User: A tryptophan sits just ahead of the cysteine pair in this target, thioredoxin domain 2 from Prochlorococcus. I have it and a nanobody, each numbered sequentially along its chain.

The target: MKRLLITLLAFLTFPNVYSSHLNNQRKFIVTSESTKESIELAKYLKNNGVVKYSAYWCPNCLNQSELFGKQAYSELNVVECARDSLDSQTQLCIDKKIKGFPTWEINGRLILGVLSLKELSKLTGFKN

The starting nanobody: EVQLVESGGGLVQPGGSLRLSCAASGFYIFFERMSWVRQAPGKGLEWVSYIAGDPDYTNYADSVKGRFTISRDNSKNTLYLQMNSLRAEDTASYYCARDYGSPHNYDVWGQGTLVTVSS

Predicted complex (target, then binder):
Amino acid sequence: MKRLLITLLAFLTFPNVYSSHLNNQRKFIVTSESTKESIELAKYLKNNGVVKYSAYWCPNCLNQSELFGKQAYSELNVVECARDSLDSQTQLCIDKKIKGFPTWEINGRLILGVLSLKELSKLTGFKN
Amino acid sequence: EVQLVESGGGLVQPGGSLRLSCAASGFYIFFERMSWVRQAPGKGLEWVSYIAGDPDYTNYADSVKGRFTISRDNSKNTLYLQMNSLRAEDTASYYCARDYGSPHNYDVWGQGTLVTVSS
């Protein structure tokens, strides 16, 4: 009964349920420029196993990325949690019990929120 | 056993309000873009609203802007549609759906809940 109704609605509504409308534009775009120091910090964070858990539709995730700038941000280990992104690793986010965005994983601890580059440096021991 | 179950529909007078609920099981709505879609008697499907994230990245069809509010409670894995200032043309079966983005890719649907706006 319930399943039959669901099946009929699926047929009636979208002839292309799994169409190419899931596009690659499911990413936010970082526009600010990086400094040499922000690039060095980003590489250091990646090399020390730091992860940013992120979702493309999250404004604070974009704000966090803009603190780094586009060059530095590309050096980070960023996990996309939104399921409708082509690059998503949603199962990892579930397994890590991510409850909000952005969330930083530093030495196995989860820290929710936007962190300044100075705060990230302090938390990880990065030397200016 | 991914499932969506709508509730909260009914008969309401013009100008009235209703709140629809959509309980999800088998997946976490926190990571999903979720939509409400409606179908008036004898008509095609009309997208109503979507929400992604928490608190909200929301959008609405022009026909409902300012009157309808989509929300969700991730701790209850439940999607909501608050419908205010209801009009006769809002009479429809309302469905929640798991959304794959631009704007016609839905892979999980609820059974729907009927909203009738009549004096």
């Amino acid at each position: 009964m319930k399943r039959l109704l669901i099946t009929l609605l699926a047929f009636l509504t979208f002839p292309n349920v799994y169409s190419s409308h899931l596009n690659n534009q499911r990413k936010f775009i970082v526009t600010s420029e990086s400094t040499k120091e922000s690039i060095e910090l980003a590489k250091y964070l990646k090399n020390n196993g730091v992860v940013k858990y992120s979702a493309y539709w999250c404004p604070n995730c974009l704000n966090q990325s803009e603190l780094f700038g586009k060059q530095a941000y590309s050096e980070l280990n960023v996990v996309e949690c939104a399921r409708d992104s082509l690059d998503s690793q949603t199962q990892l986010c579930i397994d890590k019990k991510i409850k909000g965005f952005p969330t930083w994983e530093i030495n196995g601890r989860l820290i929710l929120g936007v962190l300044s580059l100075k705060e990230l440096s302090k938390l990880t021991g990065f030397k200016n | 056993e991914v499932q969506l179950v709508e509730s909260g529909g009914g008969l309401v007078q013009p100008g009235g309000s209703l709140r629809l609920s959509c309980a999800a099981s088998g997946f976490y709505i926190f990571f999903e873009r979720m939509s409400w879609v409606r179908q008036a008697p004898g008509k095609g499907l009309e997208w109503v609203s979507y929400i992604a994230g928490d608190p909200d990245y929301t959008n609405y069809a022009d026909s409902v802007k300012g009157r309808f509010t989509i929300s969700r409670d991730n701790s209850k894995n439940t999607l909501y549609l608050q419908m205010n200032s209801l009009r006769a043309e809002d009479t429809a079966s309302y469905y929640c759906a798991r959304d794959y983005g631009s704007p016609h890719n839905y892979d999980v649907w609820g059974q729907g809940t009927l909203v009738t706006v009549s004096s």

Model: Every structure and outcome here is computed, and no binding has been measured. The starting nanobody has no reliable docking position. It is the first template, meaning the best design so far, against which a variant is compared.

User: How do the nanobody substitutions F31N, Y57W and Y100W look for predicted binding?

Model: Poor; it deteriorates. CDR1 trades an aromatic ring for a polar amide, while CDR2 and CDR3 gain bulkier rings. Neither design docks convincingly, so contacts cannot explain the difference.

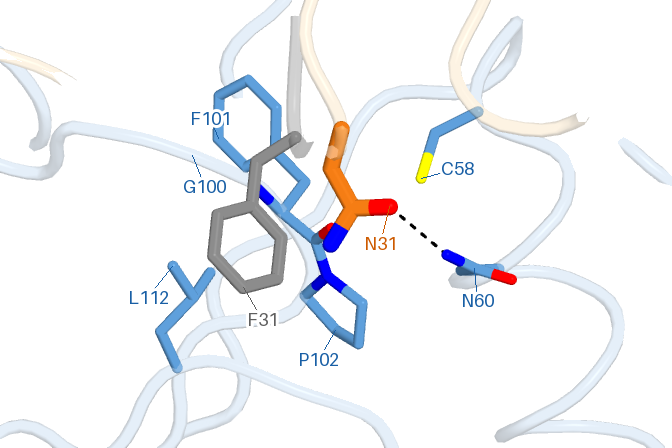
F31N near target C58, N60 and F101, with the designs overlaid; old side chains are gray, new ones orange and target residues blue. Here and below, any dashes link polar atoms that lie close in one sampled model; some don't hold up in repeat predictions, and the text doesn't count them.

User: Do Y57M and H104N hurt predicted binding?

Model: Yes, they hurt it. A flexible methionine in CDR2 and a small amide in CDR3 each replace a ring, and the placement remains uncertain.

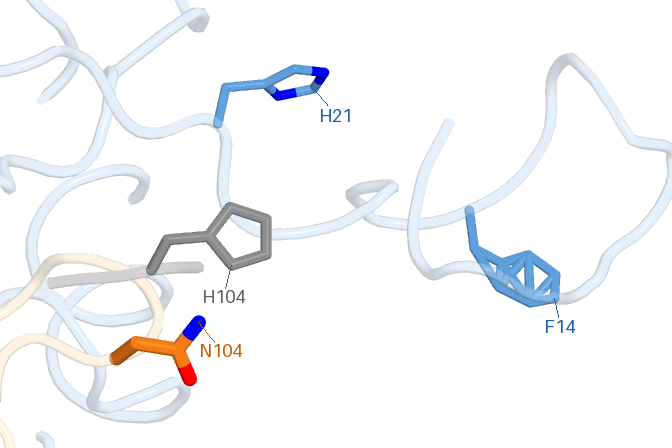
H104N beside target F14 and H21.

User: Good or bad for modelled binding: Y57E with H104Y?

Model: Bad. This adds a negative charge to CDR2 and a larger ring to CDR3, again with no dependable interface to interpret.

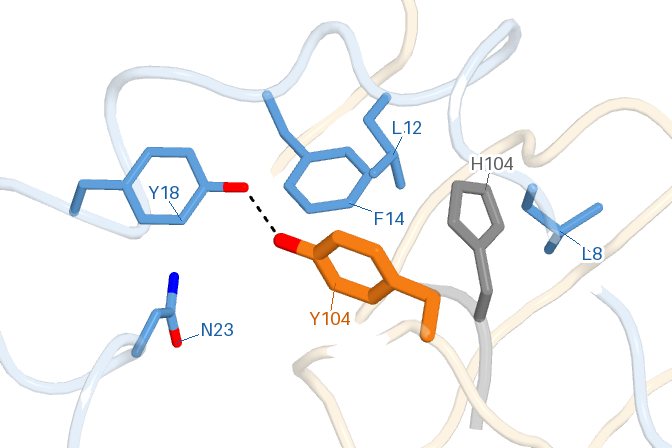
H104Y in an overlay with target L12, F14 and Y18.

User: Are Y57L and R98K expected to be affinity-enhancing or affinity-reducing?

Model: Expected to be reducing. Leucine keeps the CDR2 position hydrophobic and lysine keeps CDR3's positive charge, but no clear pose emerges. Every replacement of nanobody Y57 so far has company, so I cannot blame that position alone.

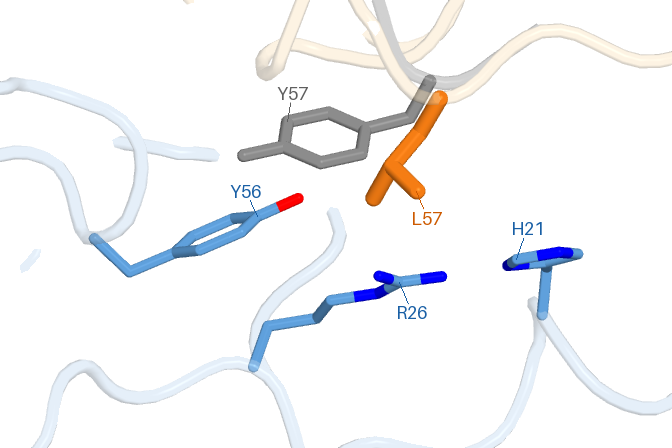
Y57L in an overlay with target H21, R26 and Y56.

User: Hypothetically, would F30Y and H104W make this nanobody worse at binding or better?

Model: Worse, by prediction. Both enlarge an aromatic side chain, in CDR1 and CDR3 respectively, and the docking stays unresolved. The starting sequence remains the template.

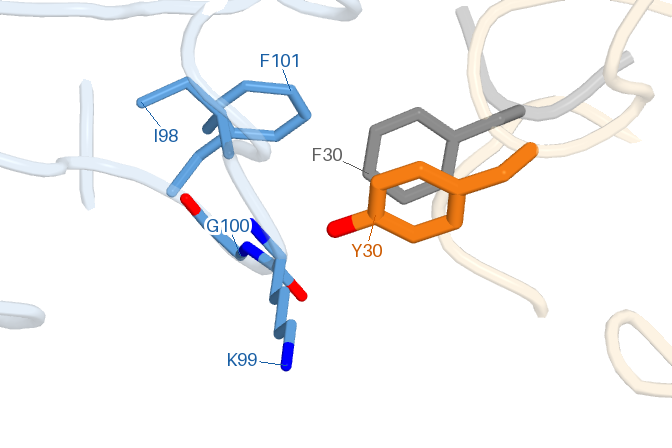
F30Y beside target K99, G100 and F101.

User: Are F30L and P55D likely to be harmful to binding?

Model: No, likely very beneficial, and a well-defined pose appears. L30 in CDR1 rests against target K99 and F101, where a leucine can meet both the lysine's hydrocarbon stem and the ring. D55 in CDR2 makes no lasting contact, though removing proline may free the loop's backbone. Either could be responsible, and both enter the template.

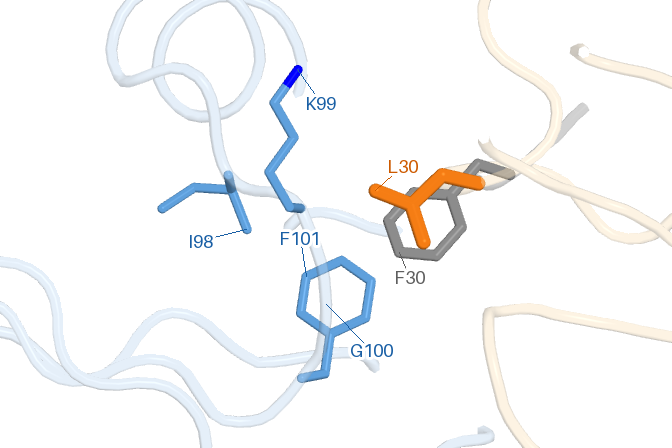
F30L beside target I98, K99 and F101.

User: How do E32D, A52L and D54S look for predicted binding?

Model: Poor; it deteriorates. In CDR1, the shorter D32 keeps the salt bridge to target R83. In CDR2, L52 adds target L22 to alanine's contact with target W57, and S54 grazes that tryptophan, whereas aspartate had no stable partner.

However, the nanobody shifts, losing the salt bridge from its R33 to target D84 and the backbone hydrogen bond from its D99 to target R83. Those losses may outweigh the added packing. The template stays.

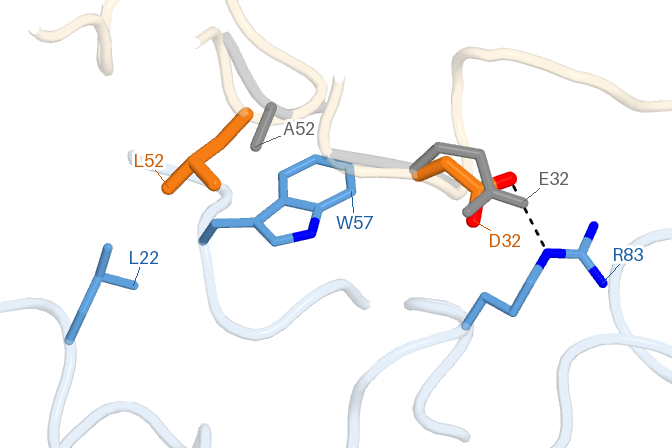
E32D and A52L in an overlay with target L22, W57 and R83.

User: Do E32D and D99A hurt predicted binding?

Model: No, they help greatly, and both join the template. D32 still pairs with target R83, and A99 in CDR3 keeps the hydrogen bond to that arginine, since a backbone bond needs no acidic side chain.

The gains come elsewhere as the pose shifts. Nanobody R33 now hydrogen-bonds to target Y56 and the backbones of target H21 and N23, and escapes the like charge of target R26. Nanobody Y57 leaves target W57. The better-seated arginine plausibly explains the improvement, though neither substitution is tested alone.

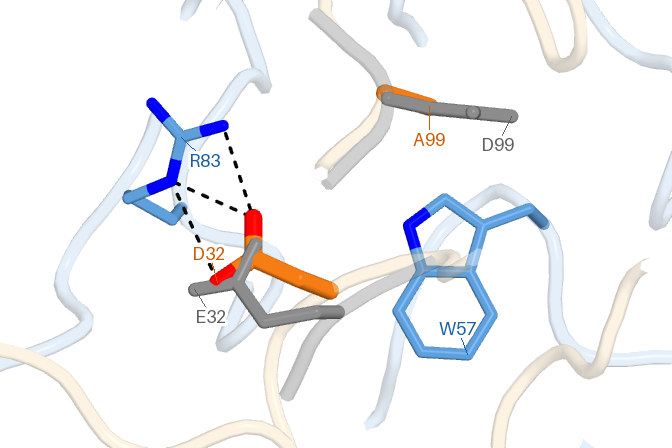
E32D and D99A with target W57 and R83.

User: Good or bad for modelled binding: R33T with Y50R?

Model: Very bad, with no reliable pose left. R33 in CDR1 supplies those hydrogen bonds, lies against target Y56 and W57, and pairs with target D84; threonine has neither the reach nor the charge. In CDR2, arginine displaces a tyrosine that hydrogen-bonds to target H21 and packs against H21 and L22. Either loss could matter.

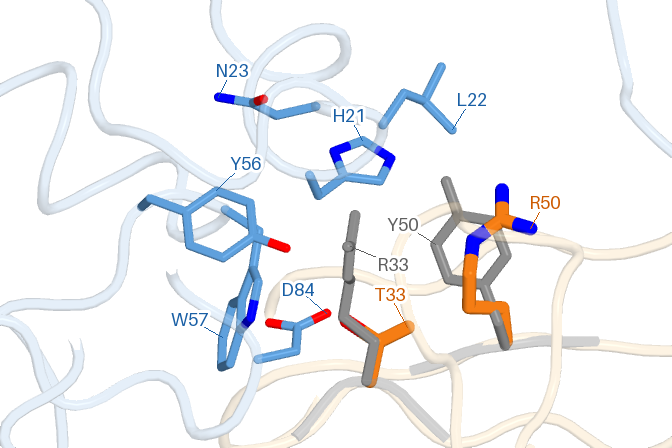
R33T and Y50R placed on the template's pose, with target H21, L22, Y56 and D84.

User: Are R33G and Y100L expected to be affinity-enhancing or affinity-reducing?

Model: Expected to be strongly reducing, and the docking becomes uncertain. Glycine removes the arginine side chain altogether. Y100 in CDR3 lies against target R26 and D84 and hydrogen-bonds to R26, which leucine's side chain cannot do. Both changes strip polar partners from the same charged patch.

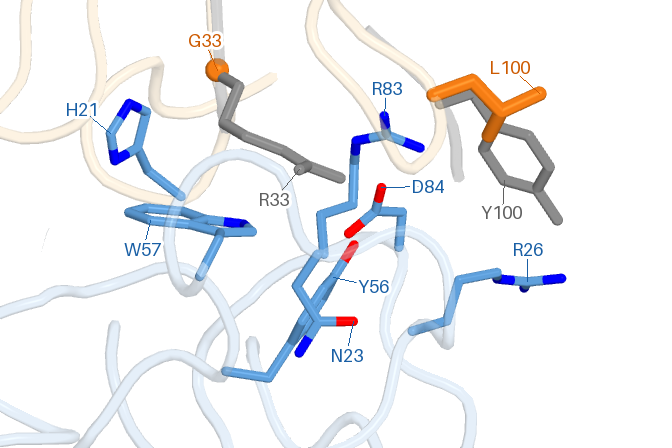
R33G and Y100L placed on the template's pose, with target R26, W57 and D84.

User: Hypothetically, would A52L, D54S and H104Y make the nanobody worse at binding or better?

Model: Better, by prediction, and all three enter the template. L52 reaches target H21 and P59 as well as W57. S54 settles against target G100 and F101 and hydrogen-bonds to the F101 backbone, where aspartate made no steady contact. Y104 covers the hydrophobic target L12 and L22, while histidine only brushed target I6.

Nearby, nanobody D55 takes over from nanobody Y57 at target P59 and N60. Nanobody F27 gains target R83, and nanobody Y50 loses its packing against target H21. All three substitutions appeared in losing variants earlier, so their value seems to depend on the surrounding sequence.

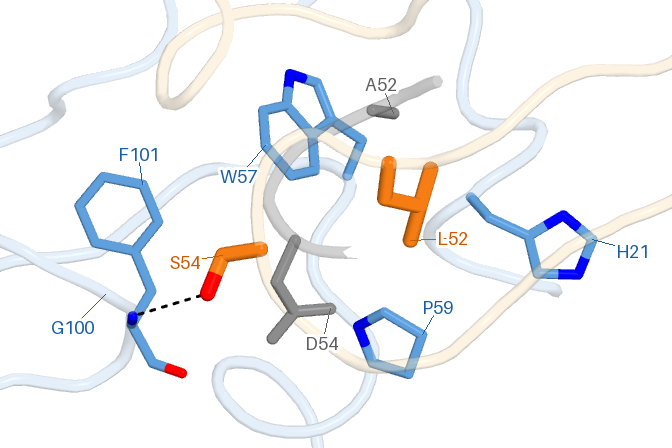
A52L and D54S with target H21, W57, P59 and F101.

User: Are F27L, D32Y and Y106R likely to be harmful to binding?

Model: Yes, likely very harmful; no trustworthy pose remains. F27 and D32 in CDR1 both touch target R83, and the substitutions remove the ring from one and the countercharge from the other. In CDR3, a charged arginine replaces the tyrosine against the hydrophobic target L8. Any of these mismatches could contribute.

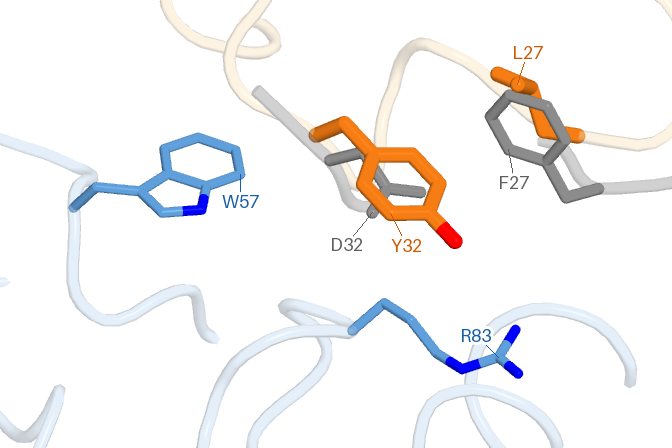
D32Y and F27L with target W57 and R83.

User: How do L30F and R33E look for predicted binding?

Model: Very poor; it deteriorates sharply and the pose is no longer dependable. R33E puts a negative charge where arginine paired with target D84, and its side chain cannot donate the same hydrogen bonds. L30F restores the starting ring in place of the leucine against target K99 and F101. Repulsion is a plausible cause, but the extra bulk may also count.

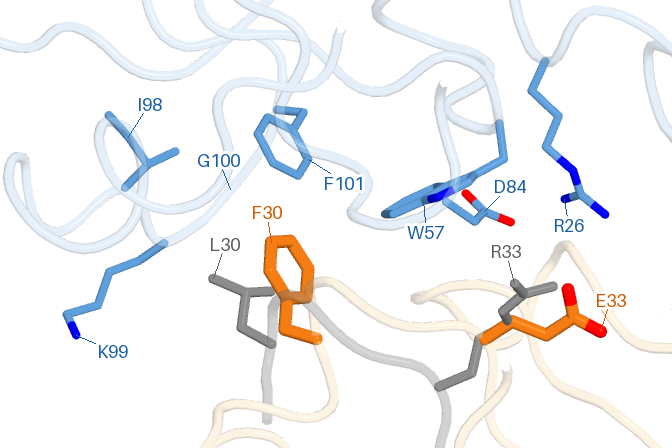
R33E and L30F with target W57, D84, K99 and F101.

User: Do D55N and N105Y hurt predicted binding?

Model: Yes, badly. D55 packs against target P59 and N60 and hydrogen-bonds to N60, including its backbone. Asparagine, similar in size but neutral, holds none of this, perhaps because it is a weaker acceptor. In CDR3, Y105 skims target T7 and A10, much as asparagine skimmed T7 and L8.

The nanobody shifts, finding new packing at target P15, Y18 and P59, but its R33 and Y50 both lose hydrogen bonds to target H21, and its F27 leaves target R83.

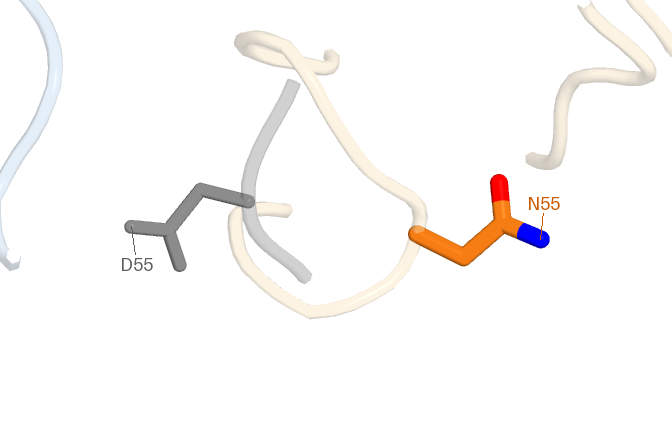
D55N in an overlay, with no target residue near enough to draw.

User: Good or bad for modelled binding: R33Q, N105Y and Y106F?

Model: Bad. Q33 keeps only the packing against target W57, giving up arginine's salt bridge and hydrogen bonds. Y105 moves onto target T13, while F106, lacking the hydroxyl, loses target L8. In the shifted pose, nanobody D107 gains a salt bridge to target R83, but nanobody Y50 and L52 lose contacts with target H21. The new pairing apparently does not compensate.

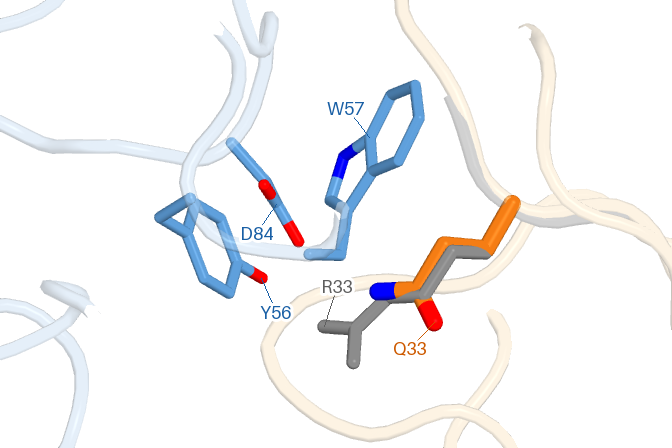
R33Q in an overlay with target Y56, W57 and D84.

User: Are F31E, D32E and S54V expected to be affinity-enhancing or affinity-reducing?

Model: Expected to be strongly reducing, with no credible pose. F31 in CDR1 nestles among target C81, T90, C93, I94 and F101, a largely nonpolar pocket where a charge should be costly. Its backbone also hydrogen-bonds to that of target R83. Valine removes the hydroxyl from S54 and may crowd target G100 and F101. Glutamate at nanobody position 32 paired with target R83 in an earlier template, so it seems the least suspicious change.

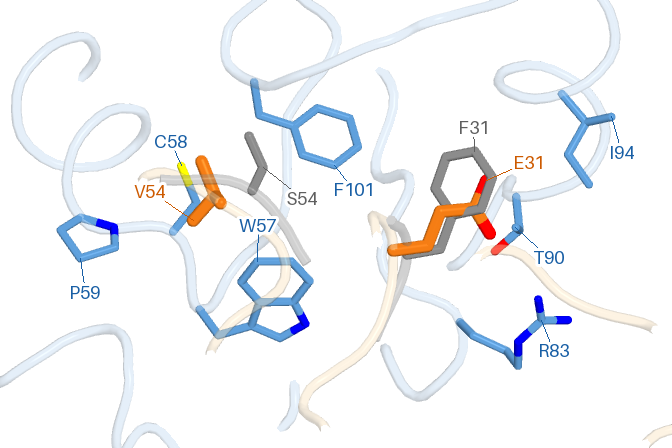
F31E and S54V placed on the template's pose, with target P59, T90, I94 and F101.

User: Which design comes out best overall?

Model: The template carrying F30L, E32D, A52L, D54S, P55D, D99A and H104Y. It is predicted to bind far better than the start, with a confidently modelled interface.

Its sequence: EVQLVESGGGLVQPGGSLRLSCAASGFYILFDRMSWVRQAPGKGLEWVSYILGSDDYTNYADSVKGRFTISRDNSKNTLYLQMNSLRAEDTASYYCARAYGSPYNYDVWGQGTLVTVSS

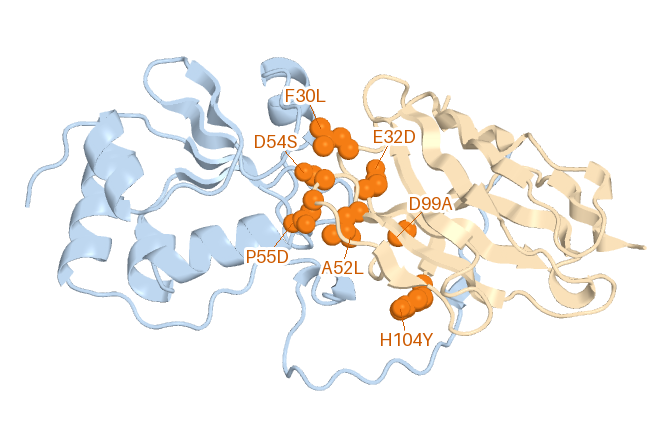
The final complex, with the target pale blue, the nanobody pale orange and side chains that differ from the start as orange spheres.

User: What does this target want from a binder?

Model: The predictions favor a CDR1 that matches charges and fills the pocket, although substitutions always come in groups, so individual roles are inferred. The nanobody's R33 pairs with target D84 and lies against target Y56 and W57, its D32 pairs with target R83, its F31 occupies the pocket by target I94 and F101, and its L30 sits alongside.

In CDR2, they favor leucine at 52 against target W57 and P59, a small polar residue at 54 for the target F101 backbone, aspartate at 55 for target N60, and tyrosine at 50 for target H21. In CDR3, they favor alanine at 99 and tyrosines at 100, 104 and 106, facing target R26, L22 and L8 respectively.

Avoid replacing nanobody R33, since every variant that does so fares worse. Also avoid putting charges against the nonpolar patches, removing the acid at nanobody position 32 or 55, or gaining packing at the expense of the polar bonds around target H21, R83 and D84.